Engineer: The target is a DUF4168 domain-containing protein from Flavobacteriia: MKTIKSLVVLLGIFAFSQINAQEVTDYDLQNFARAYKEMLQLNNKAQKEMAQIISKEGMDLEVYHAINESKNSDYEPDVPKSEFTKYEEIQPEIEKVQNKLEQEVEKAYSKHDLSKQDYKAIAERVKQDQLLQIKLEKILSQI

The starting nanobody, numbered sequentially along its chain, is: EVQLVESGGGVVQPGGSLRLSCVASRILFLLGQIAWYRQTPGNQRDWLATIDNNGDTLYADSVKGRFTVSRDNAKNTVYLQMNSLRPEDTALYYCRDDFFGYWGQGTLVTVSS

A model of the two together, with the target as the first chain:
Amino acid sequence: MKTIKSLVVLLGIFAFSQINAQEVTDYDLQNFARAYKEMLQLNNKAQKEMAQIISKEGMDLEVYHAINESKNSDYEPDVPKSEFTKYEEIQPEIEKVQNKLEQEVEKAYSKHDLSKQDYKAIAERVKQDQLLQIKLEKILSQI
Amino acid sequence: EVQLVESGGGVVQPGGSLRLSCVASRILFLLGQIAWYRQTPGNQRDWLATIDNNGDTLYADSVKGRFTVSRDNAKNTVYLQMNSLRPEDTALYYCRDDFFGYWGQGTLVTVSS
Repeated sequence: MKTIKSLVVLLGIFAFSQINAQEVTDYDLQNFARAYKEMLQLNNKAQKEMAQIISKEGMDLEVYHAINESKNSDYEPDVPKSEFTKYEEIQPEIEKVQNKLEQEVEKAYSKHDLSKQDYKAIAERVKQDQLLQIKLEKILSQI
Repeated sequence: EVQLVESGGGVVQPGGSLRLSCVASRILFLLGQIAWYRQTPGNQRDWLATIDNNGDTLYADSVKGRFTVSRDNAKNTVYLQMNSLRPEDTALYYCRDDFFGYWGQGTLVTVSS
């Protein structure tokens, strides 16, 4: 499954068209919270690595972000054509960091007894269910 | 009732300073990254800075050295300290959370004589 990944938003809910109707237990929510905190740390490290790659190639981070965000919209950023060339030139190095992150994230799912699909389904339920949000807040405050 | 609320916008002269606040529901604050964006009419929102749950930051090069993002965990608040303001910093400023993708309603900053 491919997702749009950006320098500043690497962790996110992958866009599945389906909402899982299964019950989210307290045990599931605790495993989700632990996996999320580990994945957040991995994402933050990857973001710093990508920022270094972008800067070493002489590209401003906000220009990279603008081009990257535009990939799924009709908006074209008002930047010099040379910046699009720089963007494309660094993609192999960026993808290497992203592939490493994906491997580490896969280990984080299984370490906490979650499939990737379970993680995403729980994340979608939390976004839509205020009771689950309250429970998650309490769990996150304790771990 | 999950929300982000920006405040602290106003009118300031070139060279002046202003501090913006983003008060976030505790769950958003605990979930990790909060970022600042700004928007001028007719343009997309431009990313400015991000701060994570450990206090680590990234900045857009256009504001690096002039803007500082920080967080106060006790107040569930992220700040944007803006120094050496220029007329081109005039914009509507937003904060955003990474987990849900929620935006605040924005706070207006006007830099003019």

Analyst: All the structures and binding effects we discuss are computed predictions, not measurements.

Engineer: Does R26Y/D98V strengthen or weaken the complex with the target?

Analyst: It is predicted to weaken it. The binder's R26, in CDR1, rests against target E137 and hydrogen-bonds to S141, while D98, in CDR3, only grazes target V8, V9 and L11. Both swaps remove a charge, but the mutant cannot be placed reliably, and neither can be blamed alone. The starting design remains the template, the best so far, on which the next mutant is built.

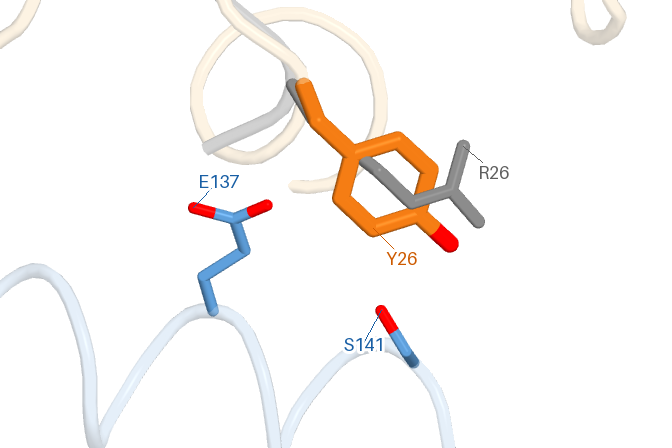
R26Y overlaid on the earlier pose near target E137 and S141, with the old side chain gray, the new one orange and target residues blue. Dashes in these pictures mark polar contacts in a single prediction; some don't hold up in repeat predictions, and the text doesn't count them.

Engineer: Does R26Y/Q33E favour binding or disfavour it?

Analyst: It strongly disfavours predicted binding. The binder's Q33, in CDR1, hydrogen-bonds to target N44 and Q47. Glutamate has a similar shape but adds a charge and lacks the amide's donor group, which could upset those bonds. However, no dependable pose emerges, and R26Y may contribute too.

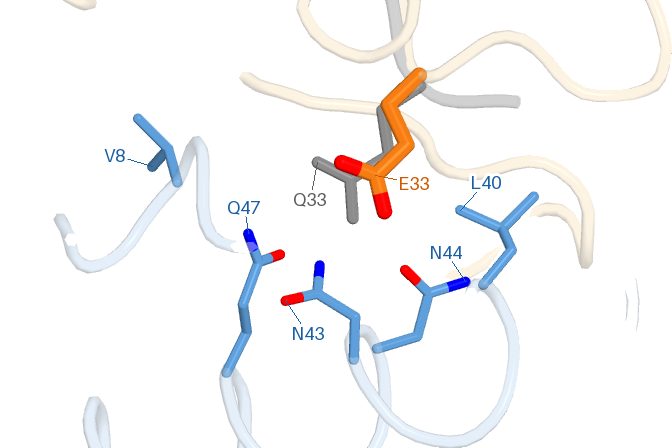
Q33E overlaid on the earlier pose, with target L40, N43, N44 and Q47.

Engineer: Verdict on L30Y?

Analyst: Highly detrimental in the prediction. This CDR1 leucine lies against E137, L140 and S141 near the target's C-terminus. Tyrosine's larger ring and hydroxyl may not fit there, though the mutant's placement is too uncertain to show it.

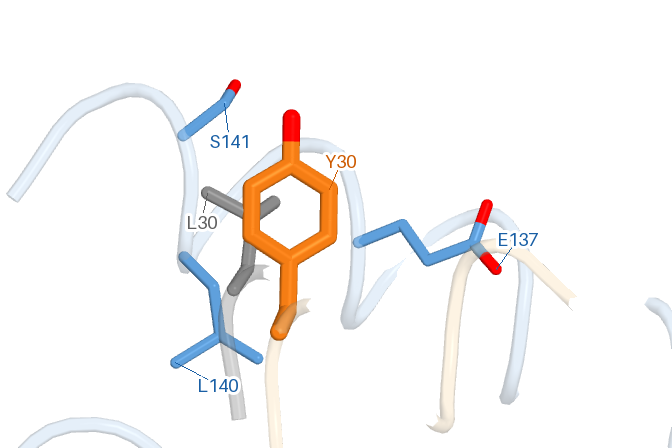
L30Y beside target E137, L140 and S141.

Engineer: Does L58D strengthen the complex or weaken it?

Analyst: It greatly weakens the modelled complex, leaving no trustworthy pose. The binder's L58, in CDR2, only brushes target Q47 and A51, so lost packing hardly explains so large an effect. Perhaps a carboxylate is costly where the target partly screens it from water.

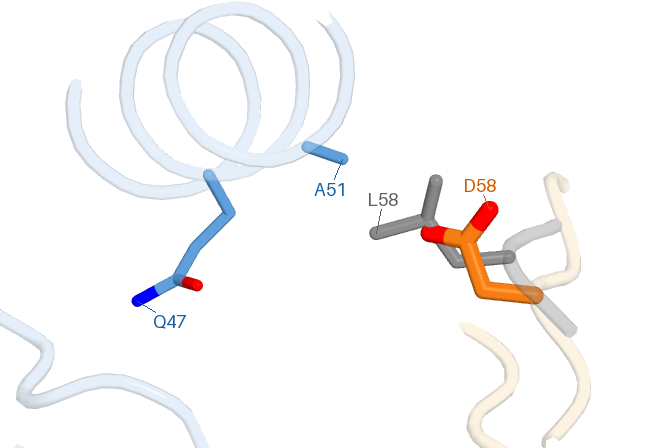
L58D beside target Q47 and A51.

Engineer: Is binding favoured or disfavoured by L31G/Q33S?

Analyst: Disfavoured, as computed. The binder's L31 nestles against target Y36 and L140, and its backbone hydrogen-bonds to Y36. Glycine removes that side chain and may loosen CDR1, while serine at 33 may be too short to reach target N44 and Q47. The pose is unresolved, and either swap could be responsible.

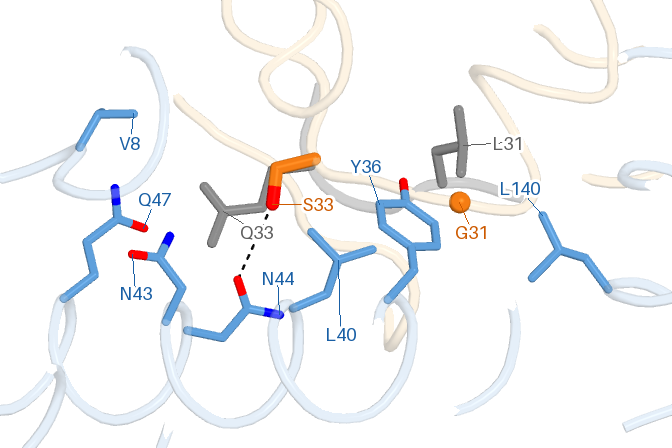
L31G/Q33S among target residues including Y36, N44, Q47 and L140.

Engineer: What is the verdict on L30I?

Analyst: Predicted to be detrimental, though less so than tyrosine. Isoleucine keeps leucine's size and hydrophobicity but branches closer to the backbone. With no reliable pose, I can only infer that the target surface at E137, L140 and S141 is sensitive to shape.

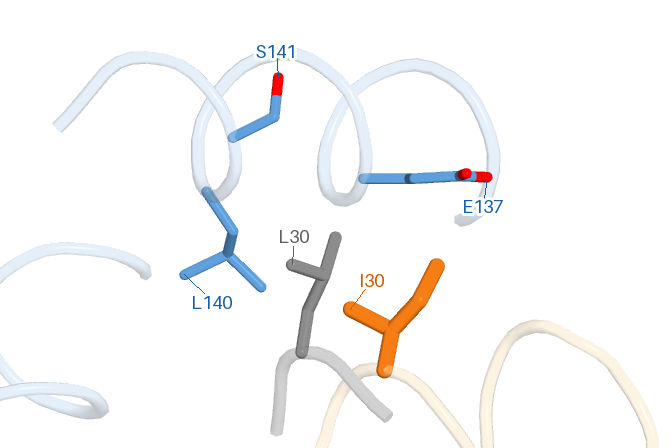
L30I beside target E137, L140 and S141.

Engineer: Does D52N make the complex stronger or weaker?

Analyst: Stronger, by prediction, so it joins the template. At this CDR2 position, aspartate and asparagine both touch target N44 and hydrogen-bond to it. Elsewhere, binder F99 gains contact with target K127, and binder Q33 loses its bond to N44. Those changes don't clearly explain the gain, but a neutral amide may be easier to bury than a carboxylate.

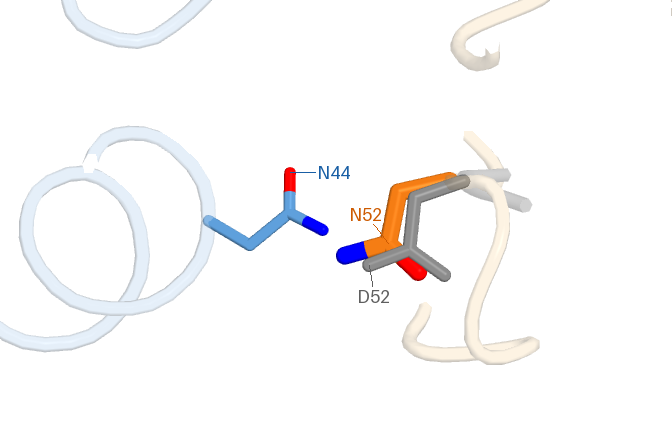
D52N beside target N44.

Engineer: Does N52D/L58T favour or disfavour binding?

Analyst: It is expected to disfavour it heavily, and its pose is uncertain. The first swap restores the less favoured aspartate beside target N44. The second puts a small polar residue where leucine lightly touches target A51 and L61. The reversal probably accounts for some of the loss, but threonine's share is unknown.

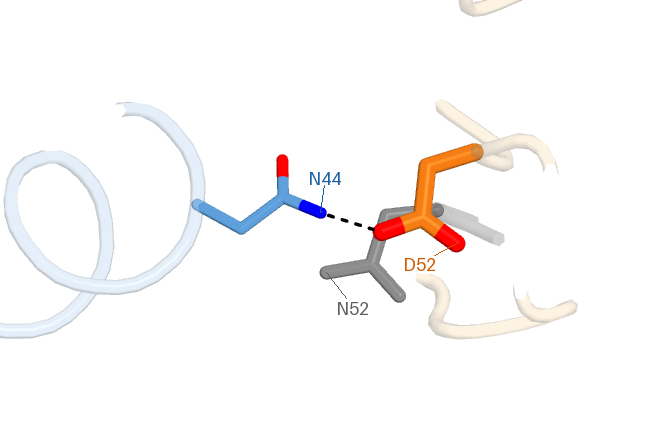
N52D beside target N44.

Engineer: Your verdict on L30F/G32R?

Analyst: Very detrimental to predicted binding. Phenylalanine brings a ring to the site against target E137, L140 and S141, where tyrosine fares poorly. Arginine adds bulk and charge where the binder's G32 just reaches target L40. Either could crowd CDR1, but there is no credible pose to distinguish them.

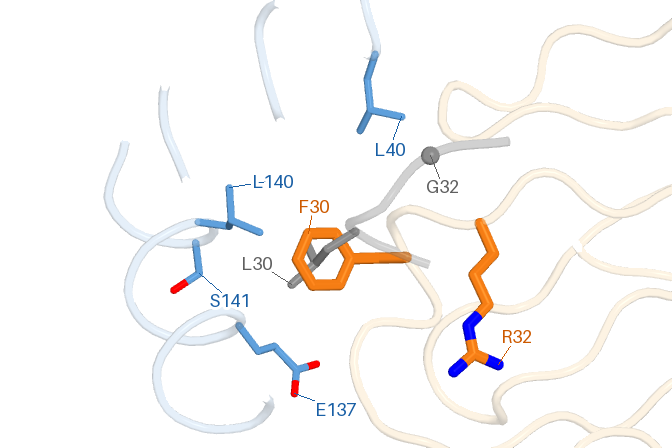
L30F/G32R with target L40, E137, L140 and S141.

Engineer: Does D98G strengthen or weaken the complex?

Analyst: It strengthens the modelled complex, and the template now carries D52N/D98G. The aspartate has no lasting target contact, whereas the glycine forms backbone-to-backbone hydrogen bonds with target L11 and G12. Its flexibility and lack of a side chain plausibly let CDR3 approach that loop. The gain comes despite lost hydrogen bonds from binder R26 to target S141 and binder N54 to target Q41.

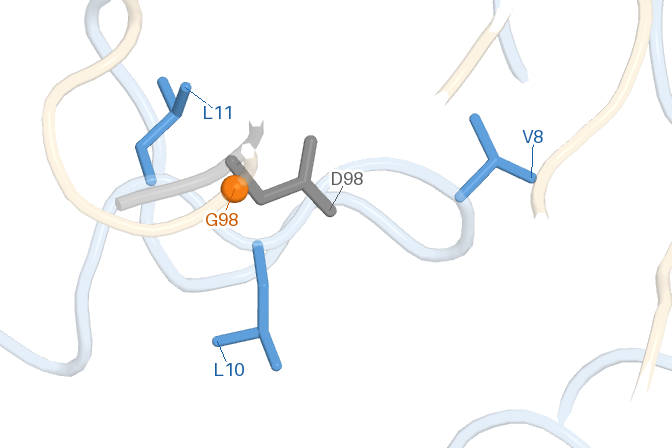
D98G with target V8, L10 and L11.

Engineer: Does R26K/L58F favour binding or disfavour it?

Analyst: Neither, it seems from the prediction, so the template stays. Lysine leans on target E137 as arginine does. Phenylalanine at 58 settles against target Q47, K48 and A51, where leucine only skims L7, A51 and L61. Meanwhile, binder D61 loses its hydrogen bond to the backbone of target L61. Added packing need not bring a net gain.

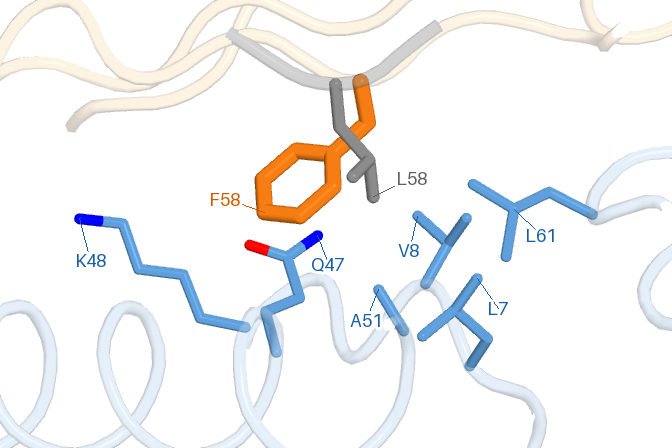
L58F with target L7, Q47, K48, A51 and L61.

Engineer: Verdict on A35V/F99W?

Analyst: Detrimental, as modelled. Valine at 35 reaches target V8, whereas alanine has no steady contact. In CDR3, F99 sits against target F32, Y36 and K127; tryptophan keeps Y36 but trades the others for A123. Binder F100 also loses target Q133. The larger ring may displace the loop, although valine's effect cannot be separated.

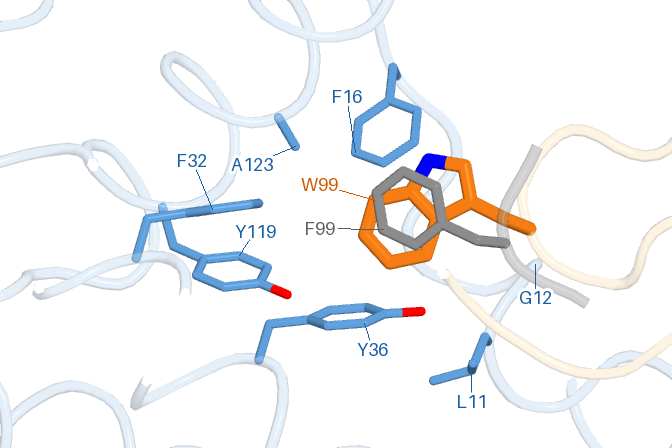
F99W among target residues including F32, Y36, Y119 and A123.

Engineer: Is the complex stronger or weaker with F99N?

Analyst: Far weaker, in the prediction. Phenylalanine's packing against target F32, Y36 and K127 gives way to glancing contact with L10, L11, G12 and Y36. Binder L31 also leaves target L140, and gains such as a salt bridge from binder R26 to target E137 don't compensate. A small amide probably cannot fill this largely aromatic site.

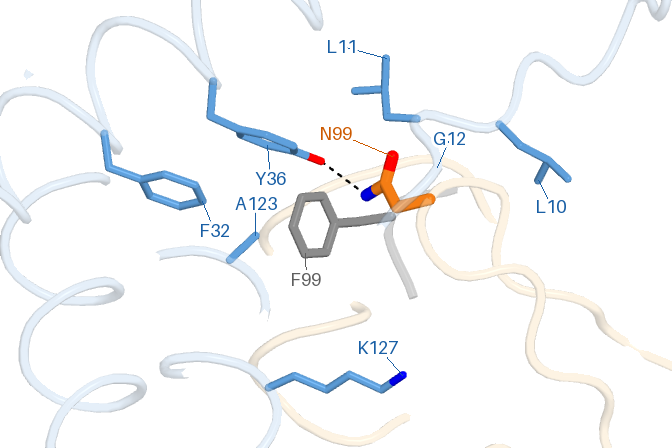
F99N among target residues including L11, F32, Y36 and K127.

Engineer: Does D56E/F99H favour or disfavour binding?

Analyst: It sharply disfavours computed binding. Glutamate at 56, in CDR2, retains the salt bridge to target K48 but not the packing against it. Histidine at 99 keeps target Y36 and meets F14, losing F32 and K127. Binder N52 also loses its bond to target N44. I suspect position 99, but this pair doesn't isolate it.

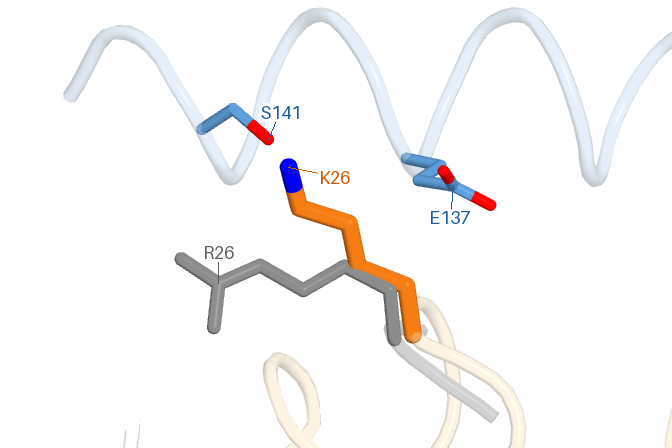
R26K beside target E137 and S141.

Engineer: That skips the mutant between F99N and D56E/F99H. What is the verdict on R26K/R96I?

Analyst: Detrimental by prediction, against the same template. Lysine preserves the contact with target E137. Isoleucine at 96, in CDR3, reaches target I4, where arginine has no steady partner. Binder F99 gains target A123, while binder N53 loses its hydrogen bond to target N44. Since R26K also appears in a neutral mutant, R96I is the likelier cause, perhaps through a change in loop shape.

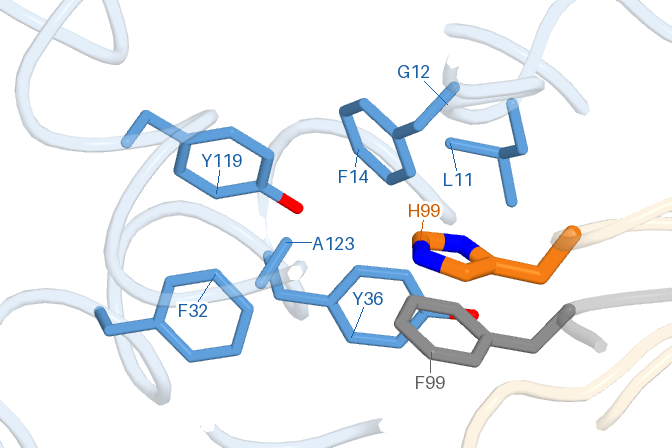
F99H in the D56E/F99H mutant, with target F14, F32, Y36 and Y119.

Engineer: Does F99H alone strengthen or weaken the complex?

Analyst: It greatly weakens the predicted complex, so D56E isn't needed for a large loss. Histidine touches target L11 and Y36 but gives up F32 and K127, and binder L30 and L31 both lose target L140. Alongside the asparagine result, this suggests the site needs a hydrophobic side chain, and a smaller, polar ring won't substitute.

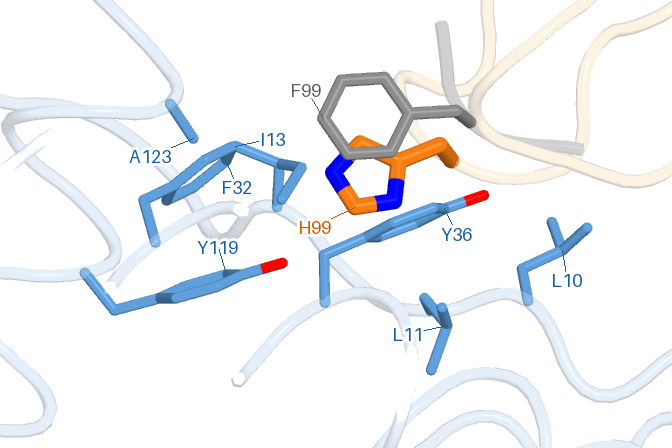
F99H among target residues including L11, F32, Y36 and Y119.

Engineer: Is binding favoured or disfavoured by F100R?

Analyst: Strongly disfavoured, as computed. This CDR3 phenylalanine lies across target V126, K127 and Q133. Arginine removes the ring and would bring a positive charge near that lysine. Both could hurt, though the mutant cannot be positioned with confidence.

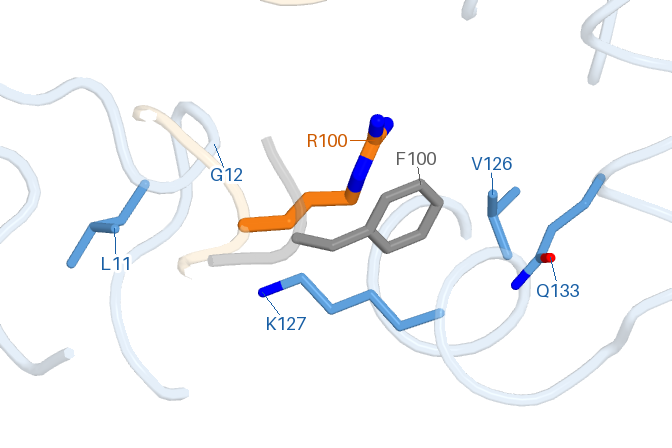
F100R overlaid on the earlier pose, with target V126, K127 and Q133.

Engineer: Verdict on I34N/N53R?

Analyst: Predicted to be beneficial, and both swaps enter the template. In CDR2, N53 touches target L40 and hydrogen-bonds to N44. Arginine gives up that bond but spans target Y36, L40 and L140, plausibly using its long chain and flat end as packing surfaces. Binder position 34 has no steady target contact before or after, yet could affect the loop, so neither swap gets sole credit. The pose also shifts: binder V2 and I27 gain target K127, and binder L30 gains target L136. Binder R26 and I27 stop packing against target E137, and I27 leaves L136.

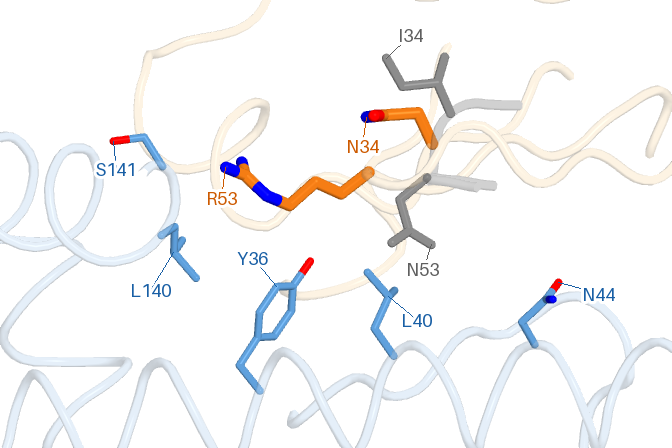
I34N/N53R with target Y36, L40, N44, L140 and S141.

Engineer: Which design is best overall?

Analyst: The one carrying I34N/D52N/N53R/D98G. Its predicted binding is far better than the starting design's, and its interface is modelled with confidence. Its sequence is: EVQLVESGGGVVQPGGSLRLSCVASRILFLLGQNAWYRQTPGNQRDWLATINRNGDTLYADSVKGRFTVSRDNAKNTVYLQMNSLRPEDTALYYCRDGFFGYWGQGTLVTVSS

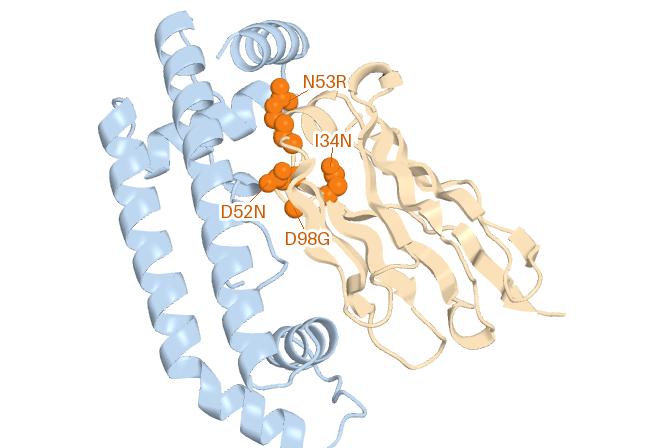
The whole final complex, with the target pale blue, the binder pale orange and side chains that differ from the start as orange spheres.

Engineer: So what does this target want from a binder?

Analyst: The predictions favour hydrophobic coverage of its helices. In CDR3, that means phenylalanine at 99, finally against target I13, Y36, Y119 and A123, and at 100, against target A123 and K127. In CDR1, it means leucine at 30 against target L136, E137 and L140, and probably leucine at 31 against target F32 and Y36.

Around that core, they favour neutral asparagine over aspartate at 52, glycine at 98 near the target's N-terminal loop, and arginine at 53 together with asparagine at 34. The binder's framework also makes contact, with Y37 and W47 against target H65, though no mutant tests it.

They argue against polar replacements at 99, arginine at 100, rings or beta-branching at 30, and aspartate at 52, 58 or 98. Even positions that scarcely touch the target can matter to predicted binding, and extra contacts alone are no assurance of a gain.